Nanobody Side Chains at the Helical Face of a YlbF Family Regulator

An isoleucine on one helix of the target, a bacterial YlbF family regulator, lay at the heart of the site, with leucines and acidic residues nearby. The binder was a nanobody of 121 residues. All structures and binding effects described here were computed, and none was checked by experiment.

Target sequence: MKLLKLKTKDPEQASTLLQEAISNELKLIQTGIDQLQAEIRTFEQKYRQSSKEFFRKYQQGKAGDQSDFIDWAGLYQLLLDLRQESLQLKEIEICN

Starting nanobody: QVQLQESGGGLVQAGGSLRLSCAASGTIYSSDIMGWYRQAPGKEREFVAAIDYYGYIIYADSVKGRFTISRDNAKNTVYLQMNSLKPEDTAVYYCAVHRVSRVTFRVTPYWGQGTQVTVSS

Predicted complex (target, then binder):
Amino acid sequence: MKLLKLKTKDPEQASTLLQEAISNELKLIQTGIDQLQAEIRTFEQKYRQSSKEFFRKYQQGKAGDQSDFIDWAGLYQLLLDLRQESLQLKEIEICN
Amino acid sequence: QVQLQESGGGLVQAGGSLRLSCAASGTIYSSDIMGWYRQAPGKEREFVAAIDYYGYIIYADSVKGRFTISRDNAKNTVYLQMNSLKPEDTAVYYCAVHRVSRVTFRVTPYWGQGTQVTVSS
Repeated sequence: MKLLKLKTKDPEQASTLLQEAISNELKLIQTGIDQLQAEIRTFEQKYRQSSKEFFRKYQQGKAGDQSDFIDWAGLYQLLLDLRQESLQLKEIEICN
Repeated sequence: QVQLQESGGGLVQAGGSLRLSCAASGTIYSSDIMGWYRQAPGKEREFVAAIDYYGYIIYADSVKGRFTISRDNAKNTVYLQMNSLKPEDTAVYYCAVHRVSRVTFRVTPYWGQGTQVTVSS
């Protein structure tokens, strides 16, 4: 784990404000994940296939030719991105 | 906003080849999916091919094996190599960006102006 250096006049207050900002962002990301899963679920119901299985086929060039598969793949990729961003934020340790 | 400019259309004899280009100006995000659609006179616009930022591809069955989509992320440009052209491929070809919103979680298409491809028998 590597350090990030920040300059501030009040390290204790800055640490508190940063921890609150990270916590708030994690809540917003989780709300986005929940909403996105609901949107993705409509495709899973329509095609009777899990998004994980669909995306695996998509990455292998075997997903098929339905035009709304573009939407499904894009939404699922966004879900993966949000999950990764959440993990990255959770890994930040604020040291004073 | 994204603006799209197609080029490379023209007249070609059946069996011939053309390469279309689409340059995007403005910001392109890694969640954006770029693609090609076409519209023949009196018909609805139909999907041709799409490629995401990571290089994953969907083709319409009617063009598989004949058309190749590719993407240059450094230039924000997508290409469509069209081989073994048939008169049925005659259409206006449109570039599209499918933008996935992080705010609404909806996918919104943005369209280019189109480029004419005419395949003579």

Numbering runs sequentially along each chain rather than following an antibody scheme. At the start, the nanobody's I33, F47, A50 and H98 gathered around that isoleucine, I70. CDR2 met the target's Y58, while CDR3 extended over its L75 and L78. Each candidate carried swaps in the nanobody and was compared with the reference, the best design up to that point.

1. H98F, in CDR3, left predicted binding about the same. Phenylalanine rested against the target's I70 just as histidine had, suggesting that either ring could cover this nonpolar side chain. The starting design remained the reference.

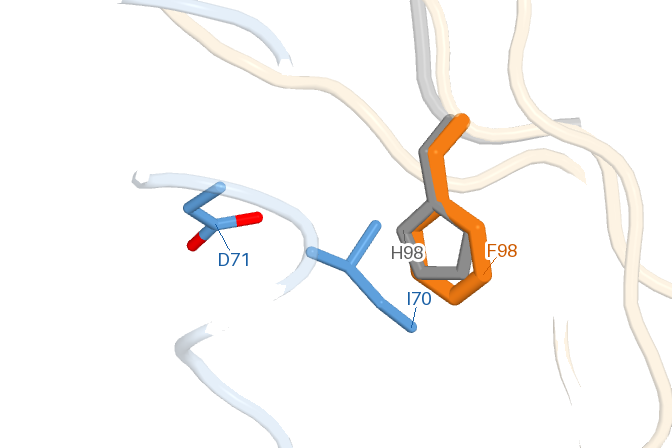
H98F beside the target's I70 and D71, with the old side chain in gray, the new one in orange and target residues in blue. In every panel, a dashed line is a polar contact in that particular model; only those that persist from model to model count as bonds in the text.

2. R102S with V107T, both in CDR3, underperformed in silico. Arginine had touched the target's L78 and formed a salt bridge with E85, and valine had lain against its D71 and L75. The candidate could not be placed reliably, so its contacts were unknown and neither swap could be singled out. Both were dropped.

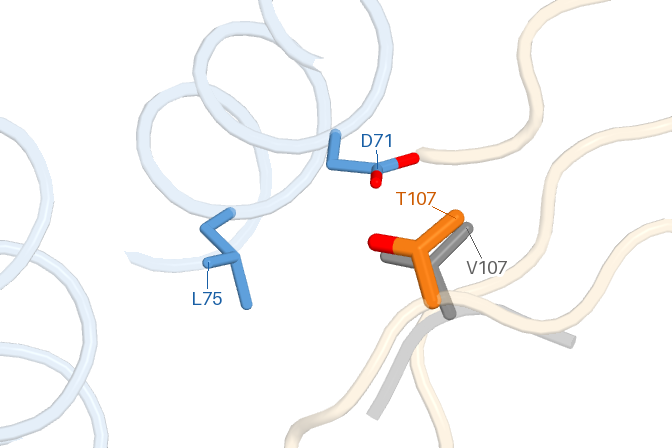
V107T with the target's D71 and L75.

3. V107K alone weakened predicted binding and gave no dependable model of the complex. Although lysine might have paired with the target's D71, a long, charged side chain probably fitted poorly where compact valine had also met L75. Valine stayed.

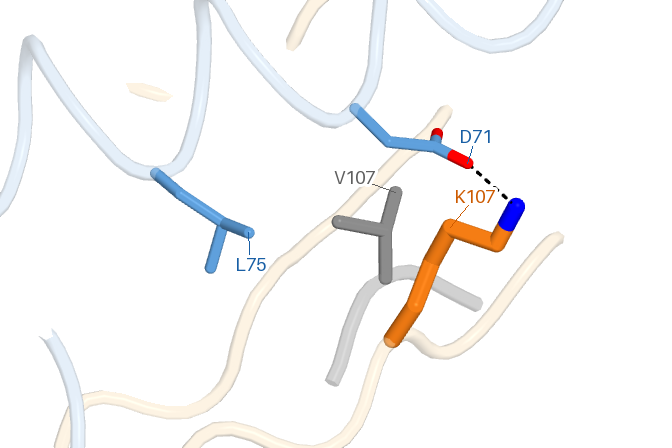
V107K with the target's D71 and L75.

4. Y54R, in CDR2, outperformed the reference in silico. Arginine preserved tyrosine's contact with the target's Q77 and added a salt bridge to D81, a plausible source of the gain on this background. The nanobody's framework residue D61 also acquired a backbone hydrogen bond to the target's D65. This candidate became the reference.

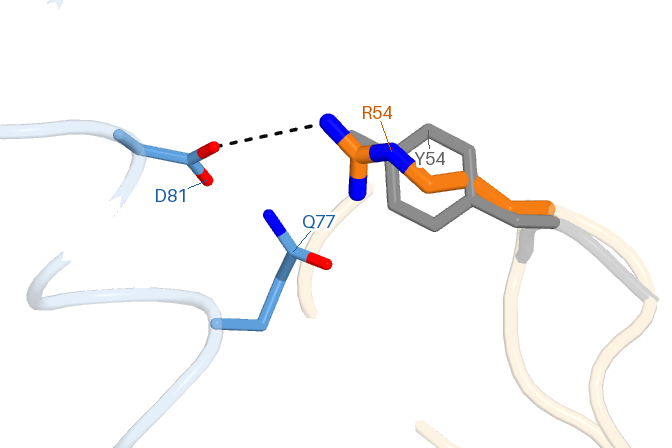
Y54R with the target's Q77 and D81.

5. I33T in CDR1 with V107Y in CDR3 made predicted binding much weaker. The original residues had covered the target's I70 and its D71 and L75, respectively. Threonine offered less nonpolar surface and tyrosine demanded more room, but without a trustworthy pose either explanation remained conjecture. Neither swap was kept.

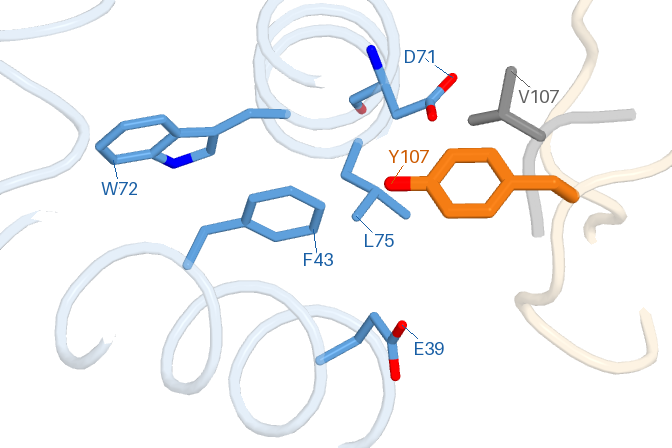
V107Y among the target's E39, F43, D71, W72 and L75.

6. S101D with F105A, both in CDR3, strengthened predicted binding. Position 101 only grazed the target's L78 before and after. Alanine gave up phenylalanine's contacts with the target's G32 and L78, retained Q35 and L36, and reached E39. Elsewhere, the nanobody's H98 gained a hydrogen bond to D71, its V100 met L75, and its F47 met S67. Removing the ring may have let the loop settle differently, though neither swap was tested alone. Both entered the reference.

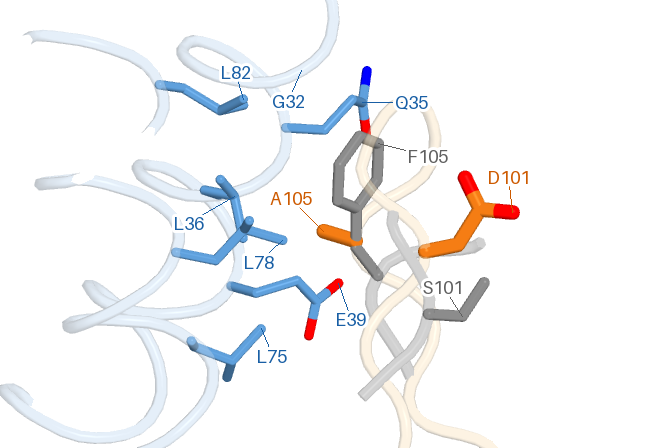
F105A and S101D near the target's Q35, L36, E39 and L78.

7. I33N in CDR1 with I58L in CDR2 underperformed in silico. Asparagine still touched the target's I70 and hydrogen-bonded to its backbone, but lost A73. Leucine kept I70 while losing the target's Y58 and F69. The new hydrogen bond apparently did not repay the lost nonpolar packing, and the pair was discarded.

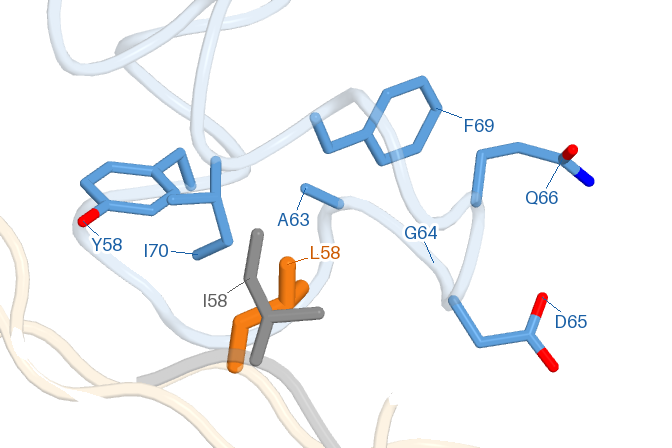
I58L near the target's Y58, F69 and I70.

8. With Y59H in CDR2 and V100D in CDR3, predicted binding was far weaker, and no reliable pose emerged. Tyrosine had only brushed the target's D65, whereas valine had sat against its G74, L75 and L78. Burying a carboxylate among leucines is costly, which made V100D the likelier cause, though an unproven one. The reference stood.

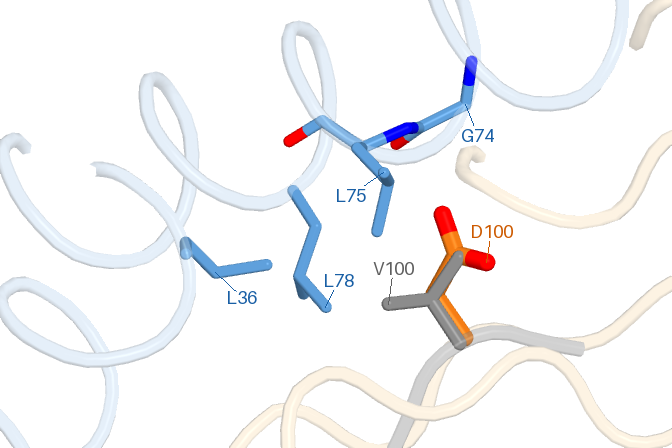
V100D with the target's L36, G74, L75 and L78.

9. S31D in CDR1 with V100F in CDR3 performed on a par with the reference in silico. Aspartate loosened serine's contact with the target's L78. Phenylalanine held G74 and L75 but exchanged L78 for D71, and the nanobody's D52 stopped packing against the target's Y58. A larger nonpolar residue thus seemed tolerable at position 100, but the pair was not adopted.

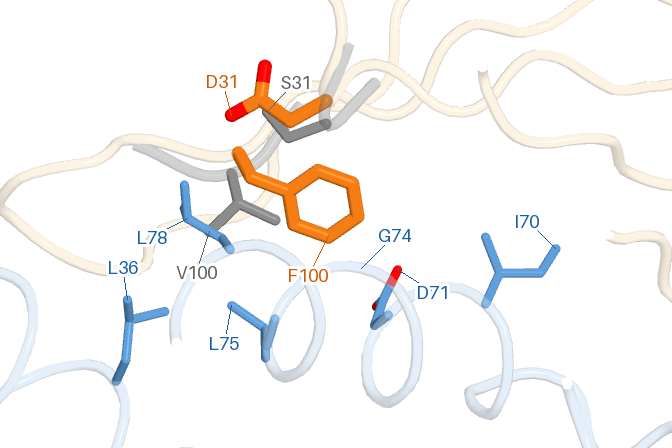
V100F and S31D near the target's D71, G74, L75 and L78.

10. V103L with P109R, both in CDR3, gave stronger predicted binding. Valine had skimmed the target's T31, G32 and Q35, whereas the longer leucine settled against L28. Arginine formed a salt bridge with the target's D71, where proline had made no lasting contact. Either addition could have outweighed the loss of the nanobody's H98 hydrogen bond to D71 and its A105 contact with E39. Both swaps were carried forward.

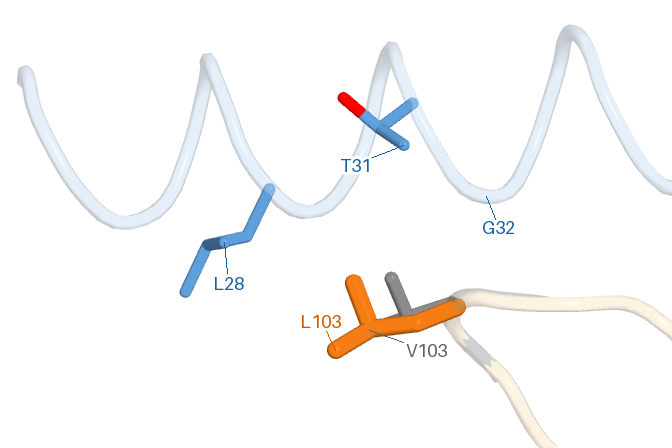
V103L with the target's L28, T31 and G32.

11. R54Y, restoring the original CDR2 residue, left predicted binding essentially level. Contact with the target's Q77 survived, but the salt bridge to D81 did not. Arginine's earlier advantage therefore seemed to depend on the rest of the interface, which had since changed. The reference kept R54.

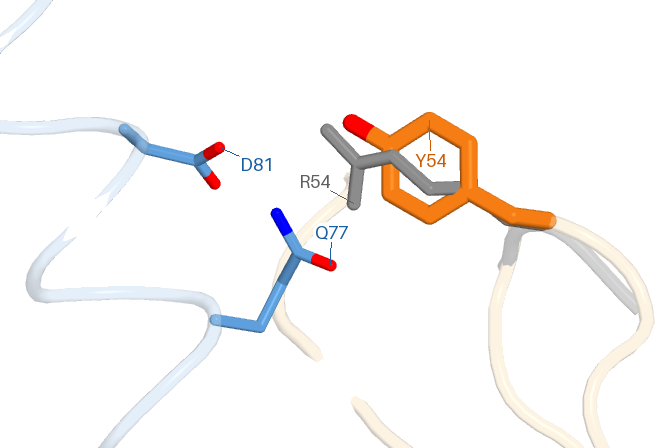
R54Y with the target's Q77 and D81.

12. I58L in CDR2 with R109K in CDR3 matched the reference in silico. This time leucine retained the target's Y58, F69 and I70, which cast suspicion on I33N in candidate 7, although the backgrounds differed. Lysine made no stable contact, so the bridge from position 109 to the target's D71 appeared dispensable. Neither swap was retained.

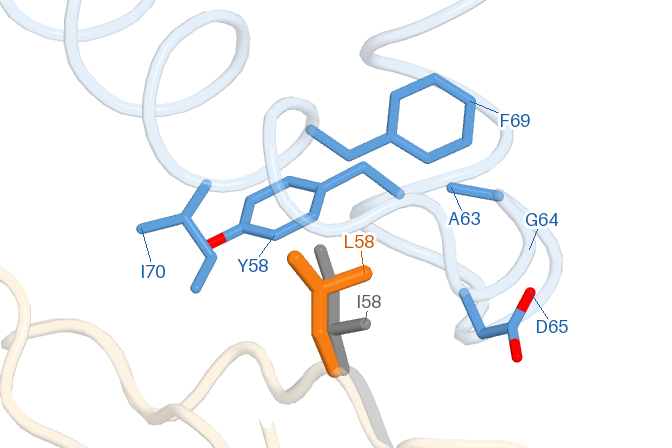
I58L near the target's Y58, F69 and I70.

13. Y56S in CDR2 with V107S in CDR3 made little difference to predicted binding. Serine 56 kept the target's Y58 but lost Q59, while serine 107 left L75 and hardly reached D71. The nanobody's I58 lost I70, but its H98 gained packing and a hydrogen bond with D71, perhaps in compensation. Valine was evidently not essential at position 107 here, though the reference was unchanged.

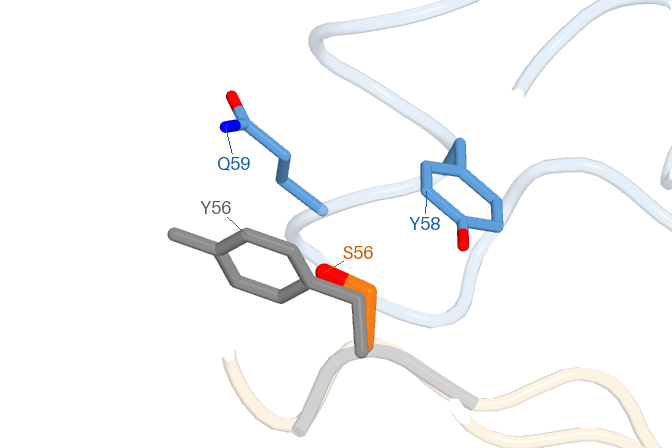
Y56S with the target's Y58 and Q59.

14. T104S, in CDR3, was neutral in silico. Both residues made only glancing contact with the target's Q35, so threonine's methyl group probably contributed little. Threonine remained.

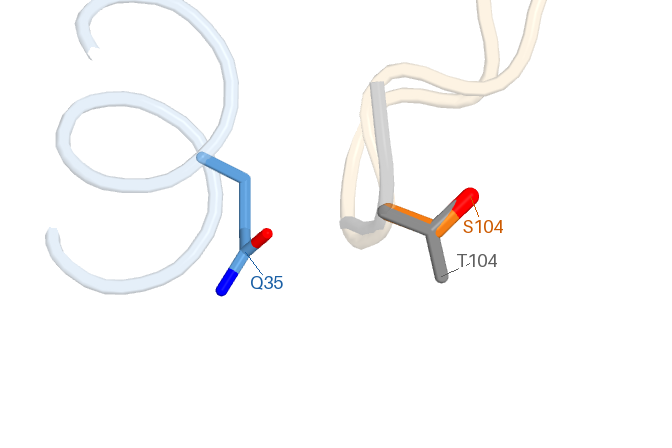
T104S beside the target's Q35.

15. Y56W in CDR2 with R102K in CDR3 weakened predicted binding. Tryptophan kept the target's Y58 and Q59 and added F55. Lysine lay against the target's L82 and lost arginine's salt bridges to E25 and E85. Arginine's broad guanidinium group can span carboxylates more readily than lysine's amine, a likely explanation, although the swaps were not separated. Both were rejected.

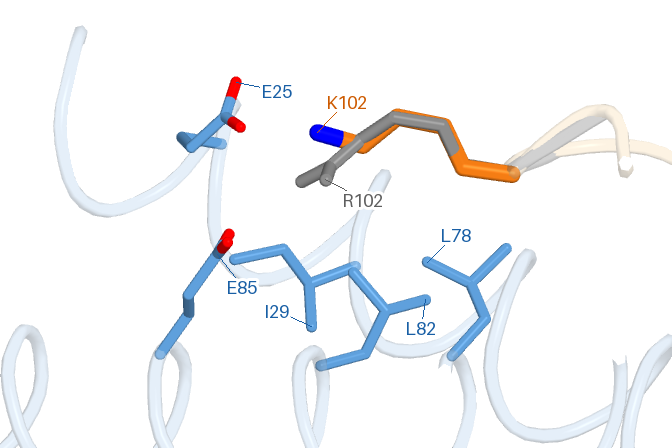
R102K near the target's E25, L82 and E85.

16. T104I, in CDR3, underperformed in silico. Isoleucine barely reached the target's Q35, just like threonine, so the contacts did not explain the decline. Since serine had been tolerated, this peripheral position may have preferred a small polar residue. The swap was dropped.

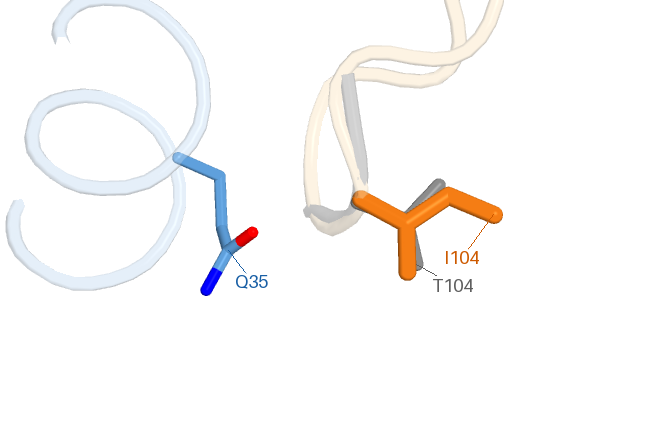
T104I beside the target's Q35.

17. For Y56N in CDR2 with L103W in CDR3, predicted binding was weaker. Asparagine still met the target's Y58 and Q59, and tryptophan still met L28. However, the nanobody's R102 lost its bridge to E25, and its I58 lost I70. The bulky indole may have disturbed the neighboring arginine, but its effect was not isolated. The reference held.

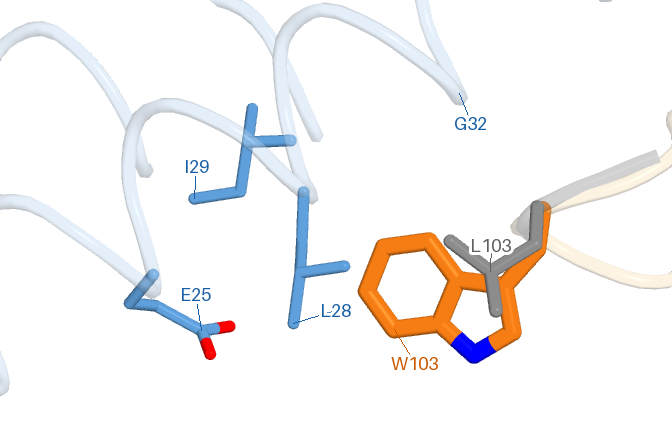
L103W with the target's E25, L28, I29 and G32.

18. R54H in CDR2 with V100W in CDR3 underperformed the reference in silico. Histidine lost the bridge to the target's D81 and scarcely touched Q77. Tryptophan kept G74 and L75 but traded L78 for I70 and D71. The nanobody's S31 picked up L78, while its V107 lost D71. Crowding by tryptophan or weaker contact at position 54 could have been responsible, and neither swap was kept.

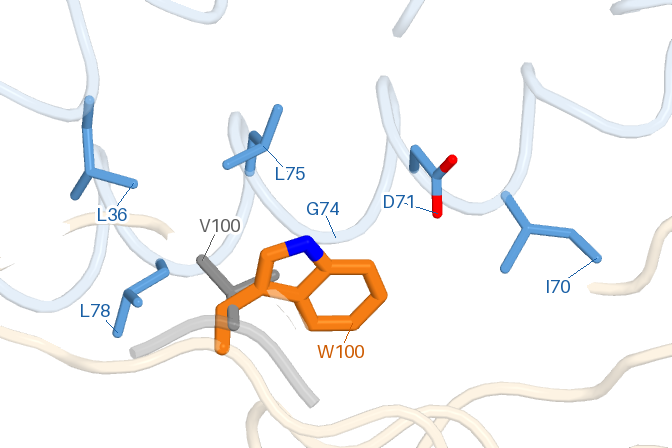
V100W near the target's I70, D71, G74, L75 and L78.

19. I58P, in CDR2, made predicted binding far weaker. Proline retained the target's Y58 but lost F69 and I70. The nanobody's A50 also left I70, and its D61 lost the backbone hydrogen bond to D65. New contacts from its D52 to Q77 and A105 to E39 did not compensate. Proline restricts the backbone and lacks an amide hydrogen, so it probably distorted a segment that had accommodated leucine. Isoleucine stayed.

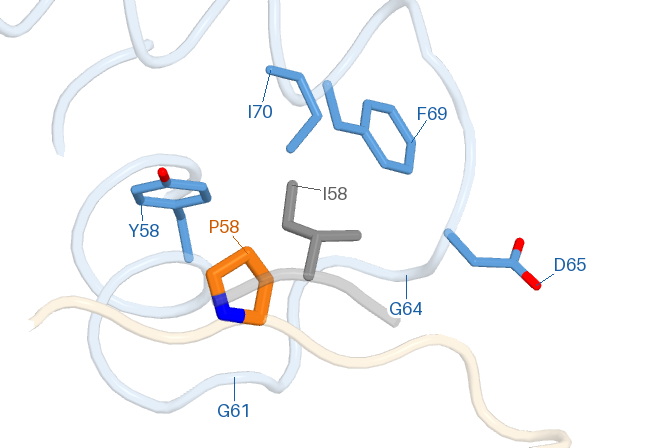
I58P near the target's Y58, D65, F69 and I70.

Candidate 10 was the best design overall. It carried Y54R, S101D, V103L, F105A and P109R, and it far outperformed the starting nanobody in silico, with a confidently modeled interface.

Final nanobody: QVQLQESGGGLVQAGGSLRLSCAASGTIYSSDIMGWYRQAPGKEREFVAAIDYRGYIIYADSVKGRFTISRDNAKNTVYLQMNSLKPEDTAVYYCAVHRVDRLTARVTRYWGQGTQVTVSS

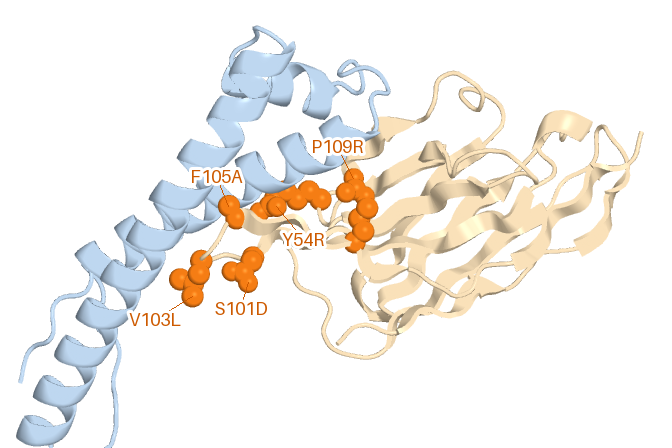
The final complex, with the target in pale blue, the nanobody in pale orange and side chains that differ from the start as orange spheres.

For this target, the predictions favored close, largely nonpolar packing around I70, supplied by the nanobody's I33, F47, A50, H98 and an isoleucine or leucine at position 58. The nanobody's D52 hydrogen-bonded to the target's Y58. Along CDR3, the favored design placed a modest hydrophobic residue at 100 against the target's L75 and L78, leucine at 103 against L28, alanine at 105 against Q35 and L36, and a compact residue at 107.

Arginines complemented the target's acidic residues. The nanobody's R102, bridging E25 and E85, seemed the most valuable, whereas R54 and R109 could each be replaced at little predicted cost. The clearest things to avoid were proline at 58, isoleucine at 104 and lysine at 107. On the less certain evidence of paired swaps, the predictions also disfavored polar residues at 33, aspartate at 100, loss of arginine at 102, tryptophan at 100 or 103, and tyrosine at 107.